Client: The target is a DUF7674 domain-containing protein: MSKIVIRRFLKDITQHFPEAVPLMEQHEKWAYTSRFEAFSELTNQAFNSGDIDKAIAYLNYMSDKFESASGIEAEYIDVYYVEHLFFSCTTQGIDLGWSLVPKNLQQLYINFHGLAPNKKL

The starting nanobody, numbered sequentially along its chain, is: QVQLVESGGGLVQAGGSLRLSCAASGITVSSYTMAWYRQDPGKQRALVARIDPKGRTNYDDSVKGRFTISRDNAKNTVHLQMNSLKPEDTAVYYCNAMDYQLQVQYWGQGTQVTVSS

A model of the two together, with the target as the first chain:
């Protein structure tokens, strides 16, 4: 049951954003967590390249999905999408991207990381 | 200076068990998100299991209920208990350490796991 839900979620991502397919296909079909995390990596690439339109589209898609998510879907968004946001991003990519992140996803990020990515020690 | 050294791989029959160990030096395993990844030919490494500094664990759905990640802070090691092994579990398994704040990660050299039918 949970496999079917996540497989459908991954398929929905690729139908909305075909550019995610090359990154996801770097992993085996069974590797749902890594394939899901590849979409976070795609979002990070949009931050780093200054592609605001794509970044907003990816973030709003996930924010909307989180608002209606079931237990396993919410877990995947939290753990495999939000936690990976901004990993290996440039300073400019972080500064651009954080303000674009919807509030619900910002809260997940801060809950895990303890602070916004543009707040350094 | 940071080293992660995997051990415990080998050949096992389907249905059997293996315990992988990752000995860390140059970092403290309790301060990092520690993980096991596997790599299949022609593919990128894929997450199998991870444990964060607070002790929260996450598993890929393909291994839930069969594999258990654990941490021994006194010995500075991380383990992957692999039960009910299937031929599909055959891969090179890598230990990984990640610190999200420092944006750094470290990899071991890998250990081969081979499950015969």
């Amino acid at each position: 049951m949970s496999k079917i839900v996540i497989r459908r979620f991954l398929k929905d991502i690729t139908q909305h954003f075909p550019e995610a397919v090359p990154l996801m296909e770097q992993h085996e079909k069974w590797a749902y967590t890594s394939r899901f995390e590849a979409f976070s990596e795609l979002t990070n690439q949009a931050f780093n390249s200054g592609d605001i339109d794509k970044a907003i589209a990816y973030l709003n898609y996930m924010s909307d999905k989180f608002e209606s998510a079931s237990g396993i879907e919410a877990e995947y968004i939290d753990v495999y999408y939000v936690e990976h946001l901004f990993f290996s991003c440039t300073t400019q990519g972080i500064d651009l991207g954080w303000s674009l992140v919807p509030k619900n996803l910002q809260q997940l990020y801060i809950n895990f990381h303890g602070l916004a990515p543009n707040k350094k020690l | 200076q940071v080293q992660l050294v995997e051990s415990g791989g080998g050949l096992v029959q389907a249905g059997g068990s293996l315990r992988l160990s990752c000995a860390a030096s140059g970092i403290t395993v309790s301060s990092y998100t520690m993980a096991w990844y596997r790599q299949d030919p022609g593919k990128q490494r894929a997450l199998v299991a991870r444990i964060d500094p607070k002790g929260r664990t996450n598993y890929d759905d393909s291994v839930k209920g069969r594999f258990t990640i654990s941490r021994d802070n006194a010995k500075n090691t991380v383990h992957l208990q692999m039960n009910s092994l299937k031929p599909e579990d055959t891969a090179v398994y890598y230990c990984n350490a990640m610190d999200y704040q420092l944006q750094v990660q470290y990899w071991g050299q890998g250990t081969q796991v081979t499950v015969s039918s």

Consultant: Every structure and binding outcome here comes from a computer prediction rather than a measurement.

Client: What do the binder replacements Y59L and Q101E do?

Consultant: Y59 in CDR2 grazes target T33 and Y80, while Q101 in CDR3 brushes target H113, L115 and K120. Predicted affinity holds about level, and the start remains the running best. L59 still grazes Y80 and E101 has no lasting contact, suggesting that both are peripheral.

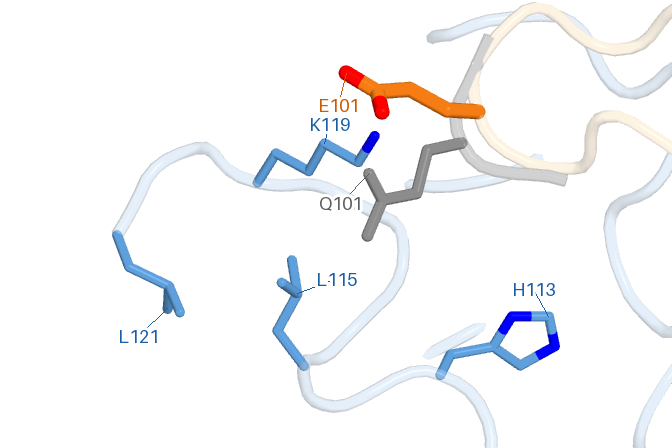
Q101E near target H113, L115, K119 and L121, with the old side chain gray, the new one orange and target residues blue. Dashes in these pictures mark polar contacts in a single prediction; the text follows the consensus of the predictions, so the two can differ.

Client: How about D52N with N58R in CDR2?

Consultant: D52 lightly touches target F112, and N58 skims target E75, V79 and Y80. Computed binding goes down sharply. N52 packs against F112 and R58 against V79, but the framework loses contacts with target E25, H27 and E28. The local gains may come from shifting the whole binder.

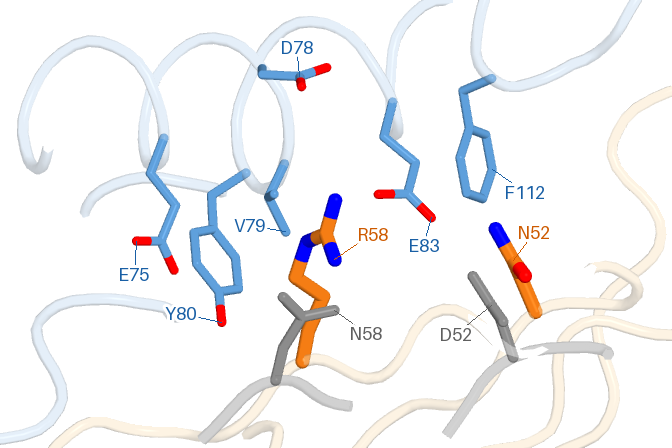
N58R and D52N near target E75, V79, Y80 and F112.

Client: And N58Y alone?

Consultant: N58 again starts at the edge of target E75, V79 and Y80. This candidate is a far poorer predicted binder, with no reliable placement on the target. The site may prefer a small polar side chain.

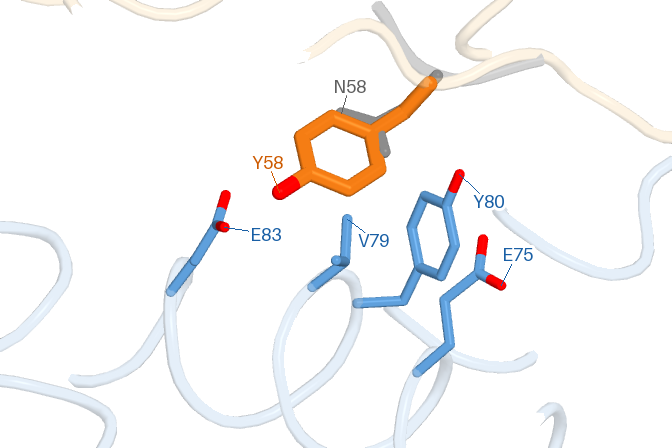
N58Y beside target E75, V79, Y80 and E83.

Client: What happens with Y100F?

Consultant: Y100 in CDR3 rests against target F87, F112 and H113. Predicted affinity rises, making this the running best. F100 contacts target H84, F112 and H113, and binder Q103 adds a hydrogen bond to the backbone of target C89. This aromatic patch probably suits a ring without a hydroxyl, which is costly to bury unpaired.

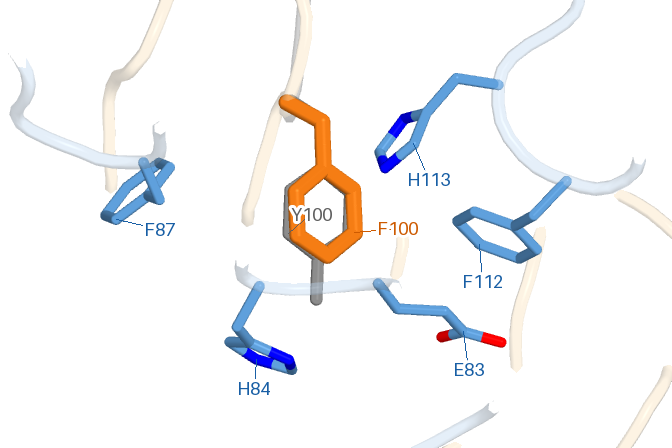
Y100F among target H84, F87, F112 and H113.

Client: What about R56M plus M98R?

Consultant: R56 in CDR2 forms a salt bridge with target E83 and leans on F112, while M98 in CDR3 lies against target F87. Predicted affinity falls steeply, and no trustworthy pose emerges. Removing a charge pair and putting a charge at a hydrophobic contact could each contribute.

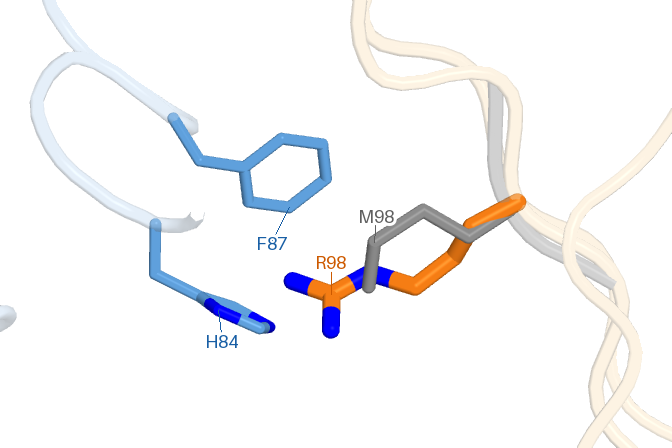
M98R overlaid on the earlier design's pose, near target H84 and F87.

Client: And R56F by itself?

Consultant: This replaces the same arginine that meets target E83 and F112. Computed binding goes down a long way. F56 finds no stable partner, and binder R50 moves its salt bridge from target E37, its partner in the running best, to E83. A neutral ring apparently cannot stand in for arginine beside this acidic surface.

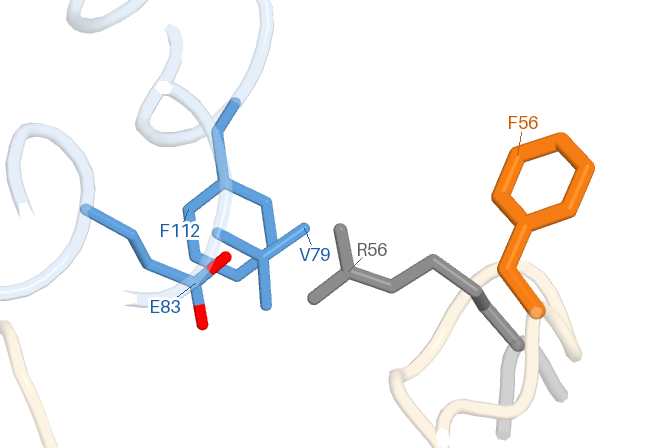
R56F near target V79, E83 and F112.

Client: How does Q103N fare?

Consultant: Q103 in CDR3 touches target F87 and hydrogen-bonds to the target backbone at F86, S88 and C89. The candidate is a poorer predicted binder. N103 keeps only the F87 contact and the S88 bond. The shorter amide may fit less well, though that does not make those particular bonds essential.

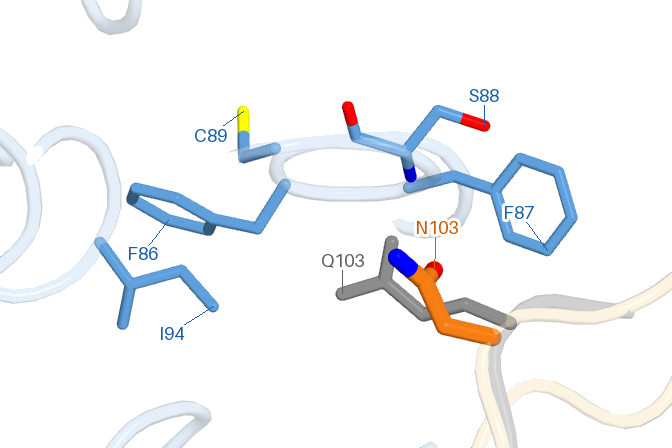
Q103N beside target F86, F87, S88 and C89.

Client: What does Q105E do?

Consultant: Q105, also in CDR3, sits against target F87. Computed binding is essentially unchanged, and the replacement is not kept. E105 only brushes F87, so that contact probably contributes little.

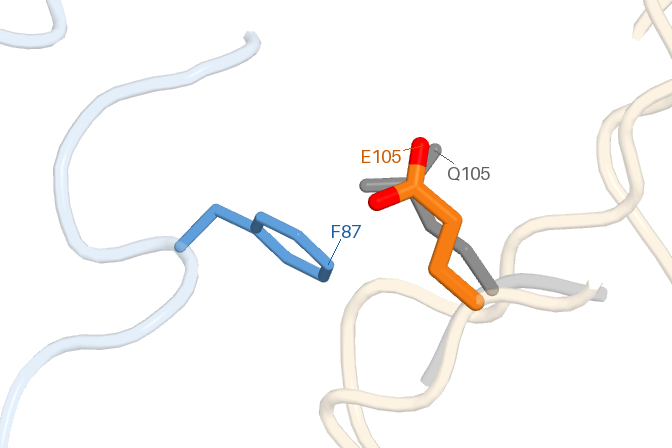
Q105E next to target F87.

Client: What if N58V comes with M98Y?

Consultant: In the running best, N58 contacts target V79 and M98 contacts target F87. Predicted affinity falls sharply, leaving no dependable pose to inspect. Valine removes a polar group and tyrosine adds rigid bulk, and either might be responsible.

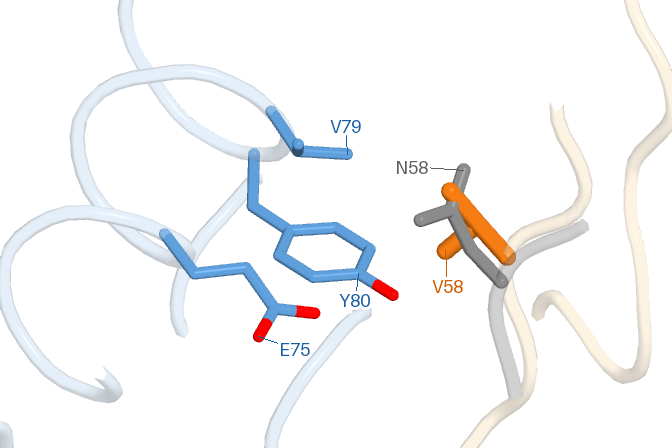
N58V near target E75, V79 and Y80.

Client: And M98G with F100K?

Consultant: M98 covers target F87, and F100 nestles against target H84, F112 and H113. The result is a much poorer predicted binder. G98 makes no lasting contact. K100 gains a salt bridge to target E37, hydrogen-bonds to H84 and touches F87, but leaves F112 and H113, while framework contacts around target Q26 to E28 rearrange. The new polar bonds seem not to repay the lost hydrophobic packing.

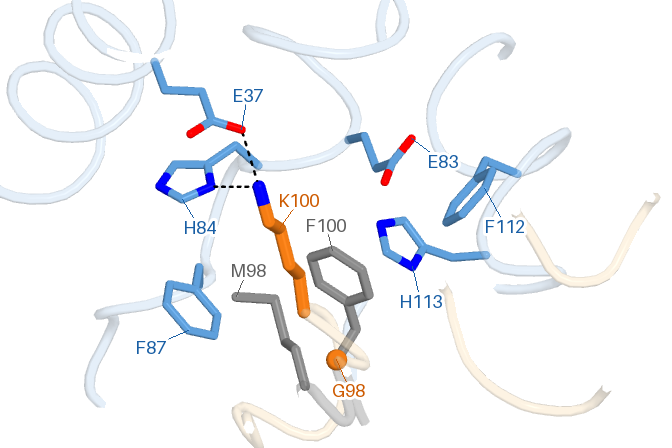
F100K and M98G among target E37, H84, F87, F112 and H113.

Client: What comes of D99G?

Consultant: D99 in CDR3 only grazes target F87. Computed binding goes down. G99 grazes it too, yet distant framework contacts with target E25, E28 and W30 disappear as CDR2 gains others. Glycine may loosen the loop and let the binder shift.

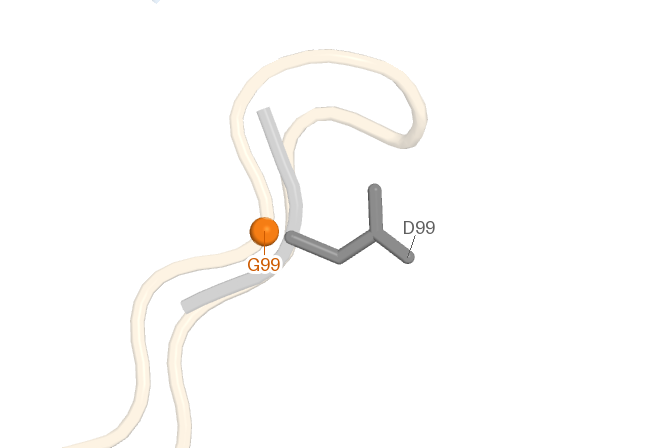
D99G, with no target residue close enough to draw.

Client: How about R50K and T57P in CDR2?

Consultant: R50 has a salt bridge to target E37 and a hydrogen bond to H84, while T57 has no regular partner. Computed binding goes up, and both replacements join Y100F in the running best. K50 keeps the H84 bond and pairs with target E83, which binder F100 now also touches. P57 has no regular partner either. Lysine may fit this acidic site better, or proline may stiffen the loop, but their effects cannot be separated.

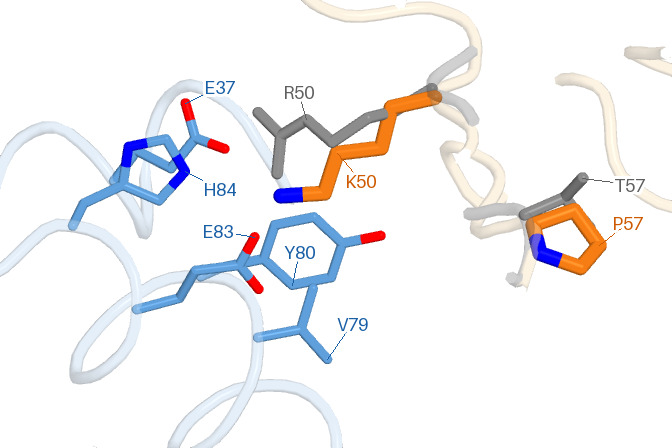
R50K and T57P near target E37, E83 and H84.

Client: What do binder replacements T33V and Q103V do?

Consultant: Binder T33 in CDR1 skims target E83 and F112. Q103 now contacts target F87 and S88 and bonds to the backbone of S88 and C89. Predicted affinity stays about the same, so the running best stands. V33 brushes F112, and V103 keeps only F87. Those backbone bonds may be dispensable, or offset by new contacts from binder N58 and D60.

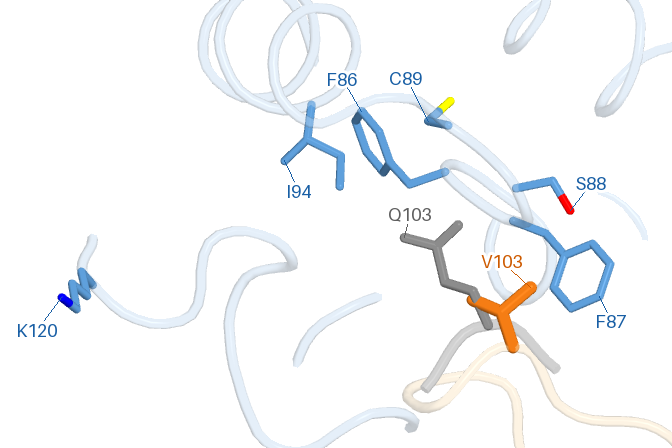
Q103V beside target F86, F87, S88 and C89.

Client: And M98I together with Q103Y?

Consultant: M98 lies against target H84 and F87, and Q103 runs along target F87 to C89. This candidate is a better predicted binder and becomes the running best. I98 retains F87, while Y103 spreads across target F86, F87, I94, N118 and K120 and hydrogen-bonds to the N118 backbone. The ring's wider reach is a plausible reason, although isoleucine may share the credit.

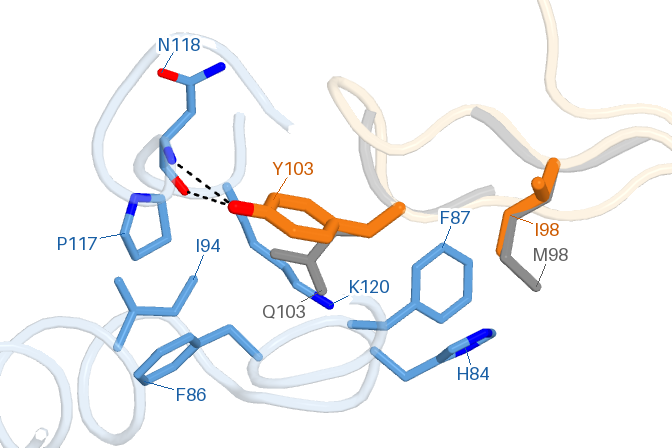
Q103Y and M98I among target F86, F87, I94, N118 and K120.

Client: What happens with Q105W?

Consultant: Q105 still rests on target F87. Computed binding goes down steeply. W105 also contacts F87, but binder Y103 loses target N118 and K120, so the bulky ring probably disturbs its neighbor's seating.

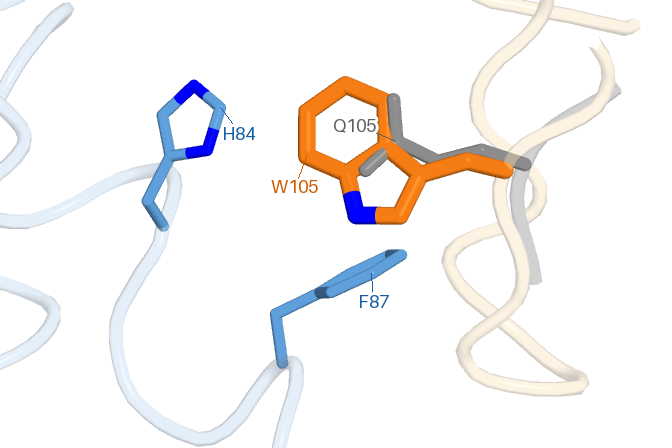
Q105W near target H84 and F87.

Client: How does K50H with L102S fare?

Consultant: K50 bonds to target E83 and H84, whereas L102 in CDR3 has no consistent contact. The pair makes a far poorer predicted binder, without a credible pose. Histidine is shorter and mostly neutral, so a lost salt bridge is a likely cause, though L102S could matter too.

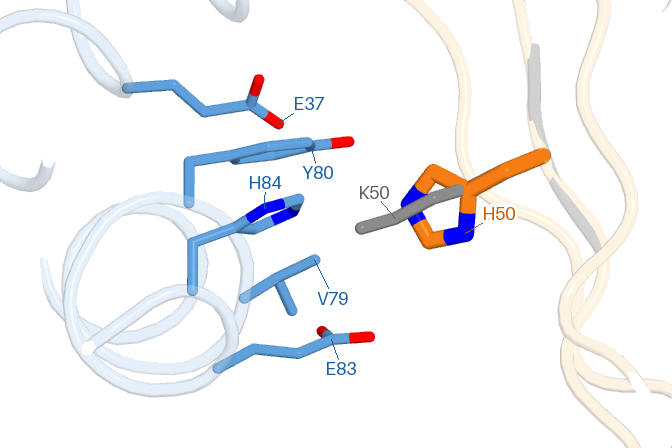
K50H overlaid on the earlier design's pose, near target E37, E83 and H84.

Client: And K50N alone?

Consultant: This changes only the lysine that engages target E83 and H84. Predicted affinity falls heavily, and the binder cannot be placed with confidence. The position appears to need a long, positively charged side chain.

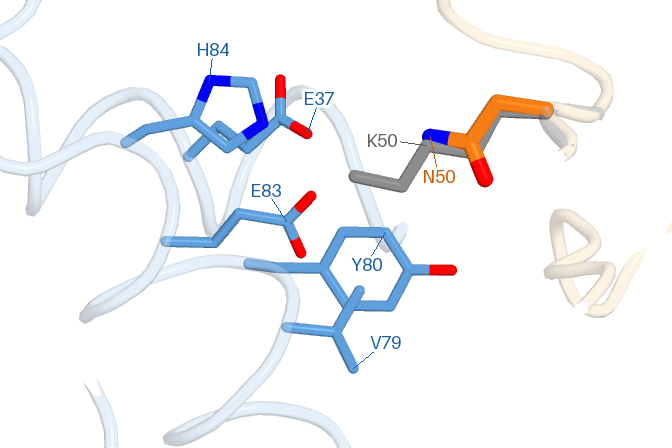
K50N overlaid on the earlier design's pose, near target E37, E83 and H84.

Client: What about N58W and Q101S?

Consultant: N58 lightly touches target E75, V79 and Y80, and Q101 just reaches target N118. Computed binding goes down greatly, with no convincing pose. That fits a preference for asparagine at binder position 58, although Q101S is not tested separately.

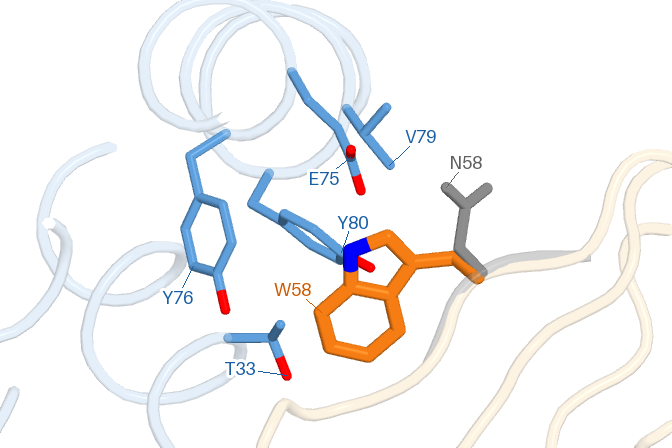
N58W near target T33, E75, Y76, V79 and Y80.

Client: What do Y59W and V104P do?

Consultant: Y59 grazes target T33 and Y80, and V104 in CDR3 brushes target F87. Predicted affinity falls a long way. W59 keeps the same light contacts, P104 has no steady one, and binder Y103 loses target I94 and N118. Proline may distort the backbone that positions Y103, but a cost from tryptophan cannot be excluded.

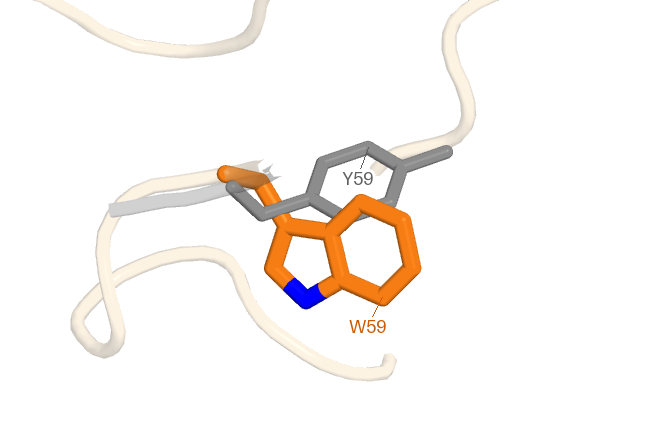
Y59W, with no target residue close enough to draw.

Client: Which design is best overall?

Consultant: The one carrying R50K, T57P, M98I, Y100F and Q103Y is a far better predicted binder than the start, with a confidently modelled interface: QVQLVESGGGLVQAGGSLRLSCAASGITVSSYTMAWYRQDPGKQRALVAKIDPKGRPNYDDSVKGRFTISRDNAKNTVHLQMNSLKPEDTAVYYCNAIDFQLYVQYWGQGTQVTVSS

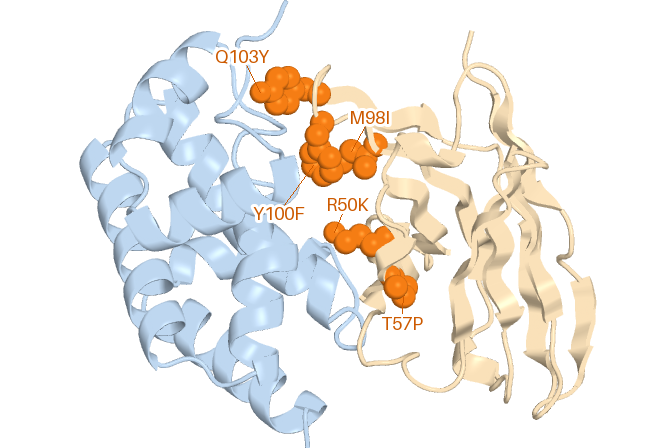
The final complex, with the target pale blue, the binder pale orange and side chains that differ from the start as orange spheres.

Client: What does this target want from a binder?

Consultant: The predictions favor a CDR3 that covers the target's aromatic surface around F87. That means an aliphatic side chain at binder position 98, phenylalanine at 100 against target H84, F112 and H113, and tyrosine at 103 reaching target I94 and N118. In CDR2 they favor a long positive side chain at 50 facing target E83, along with keeping R56 and N58, even though neither is among the final design's main contacts.

The framework carries much of the remaining interface. Binder R38, D40, K43 to L47 and D60 to S62 lie mainly along target E25 to S34, with many backbone hydrogen bonds. None is replaced here, but several poorer predicted binders lose some of these contacts.

The predictions argue against removing the positive charge at binder position 50 or 56, putting glycine at 99, shortening 103 to asparagine, or adding a large ring at 58 or 105. Less certainly, since the evidence comes from paired replacements, they also disfavor positive charge at 98 or 100 and proline at 104.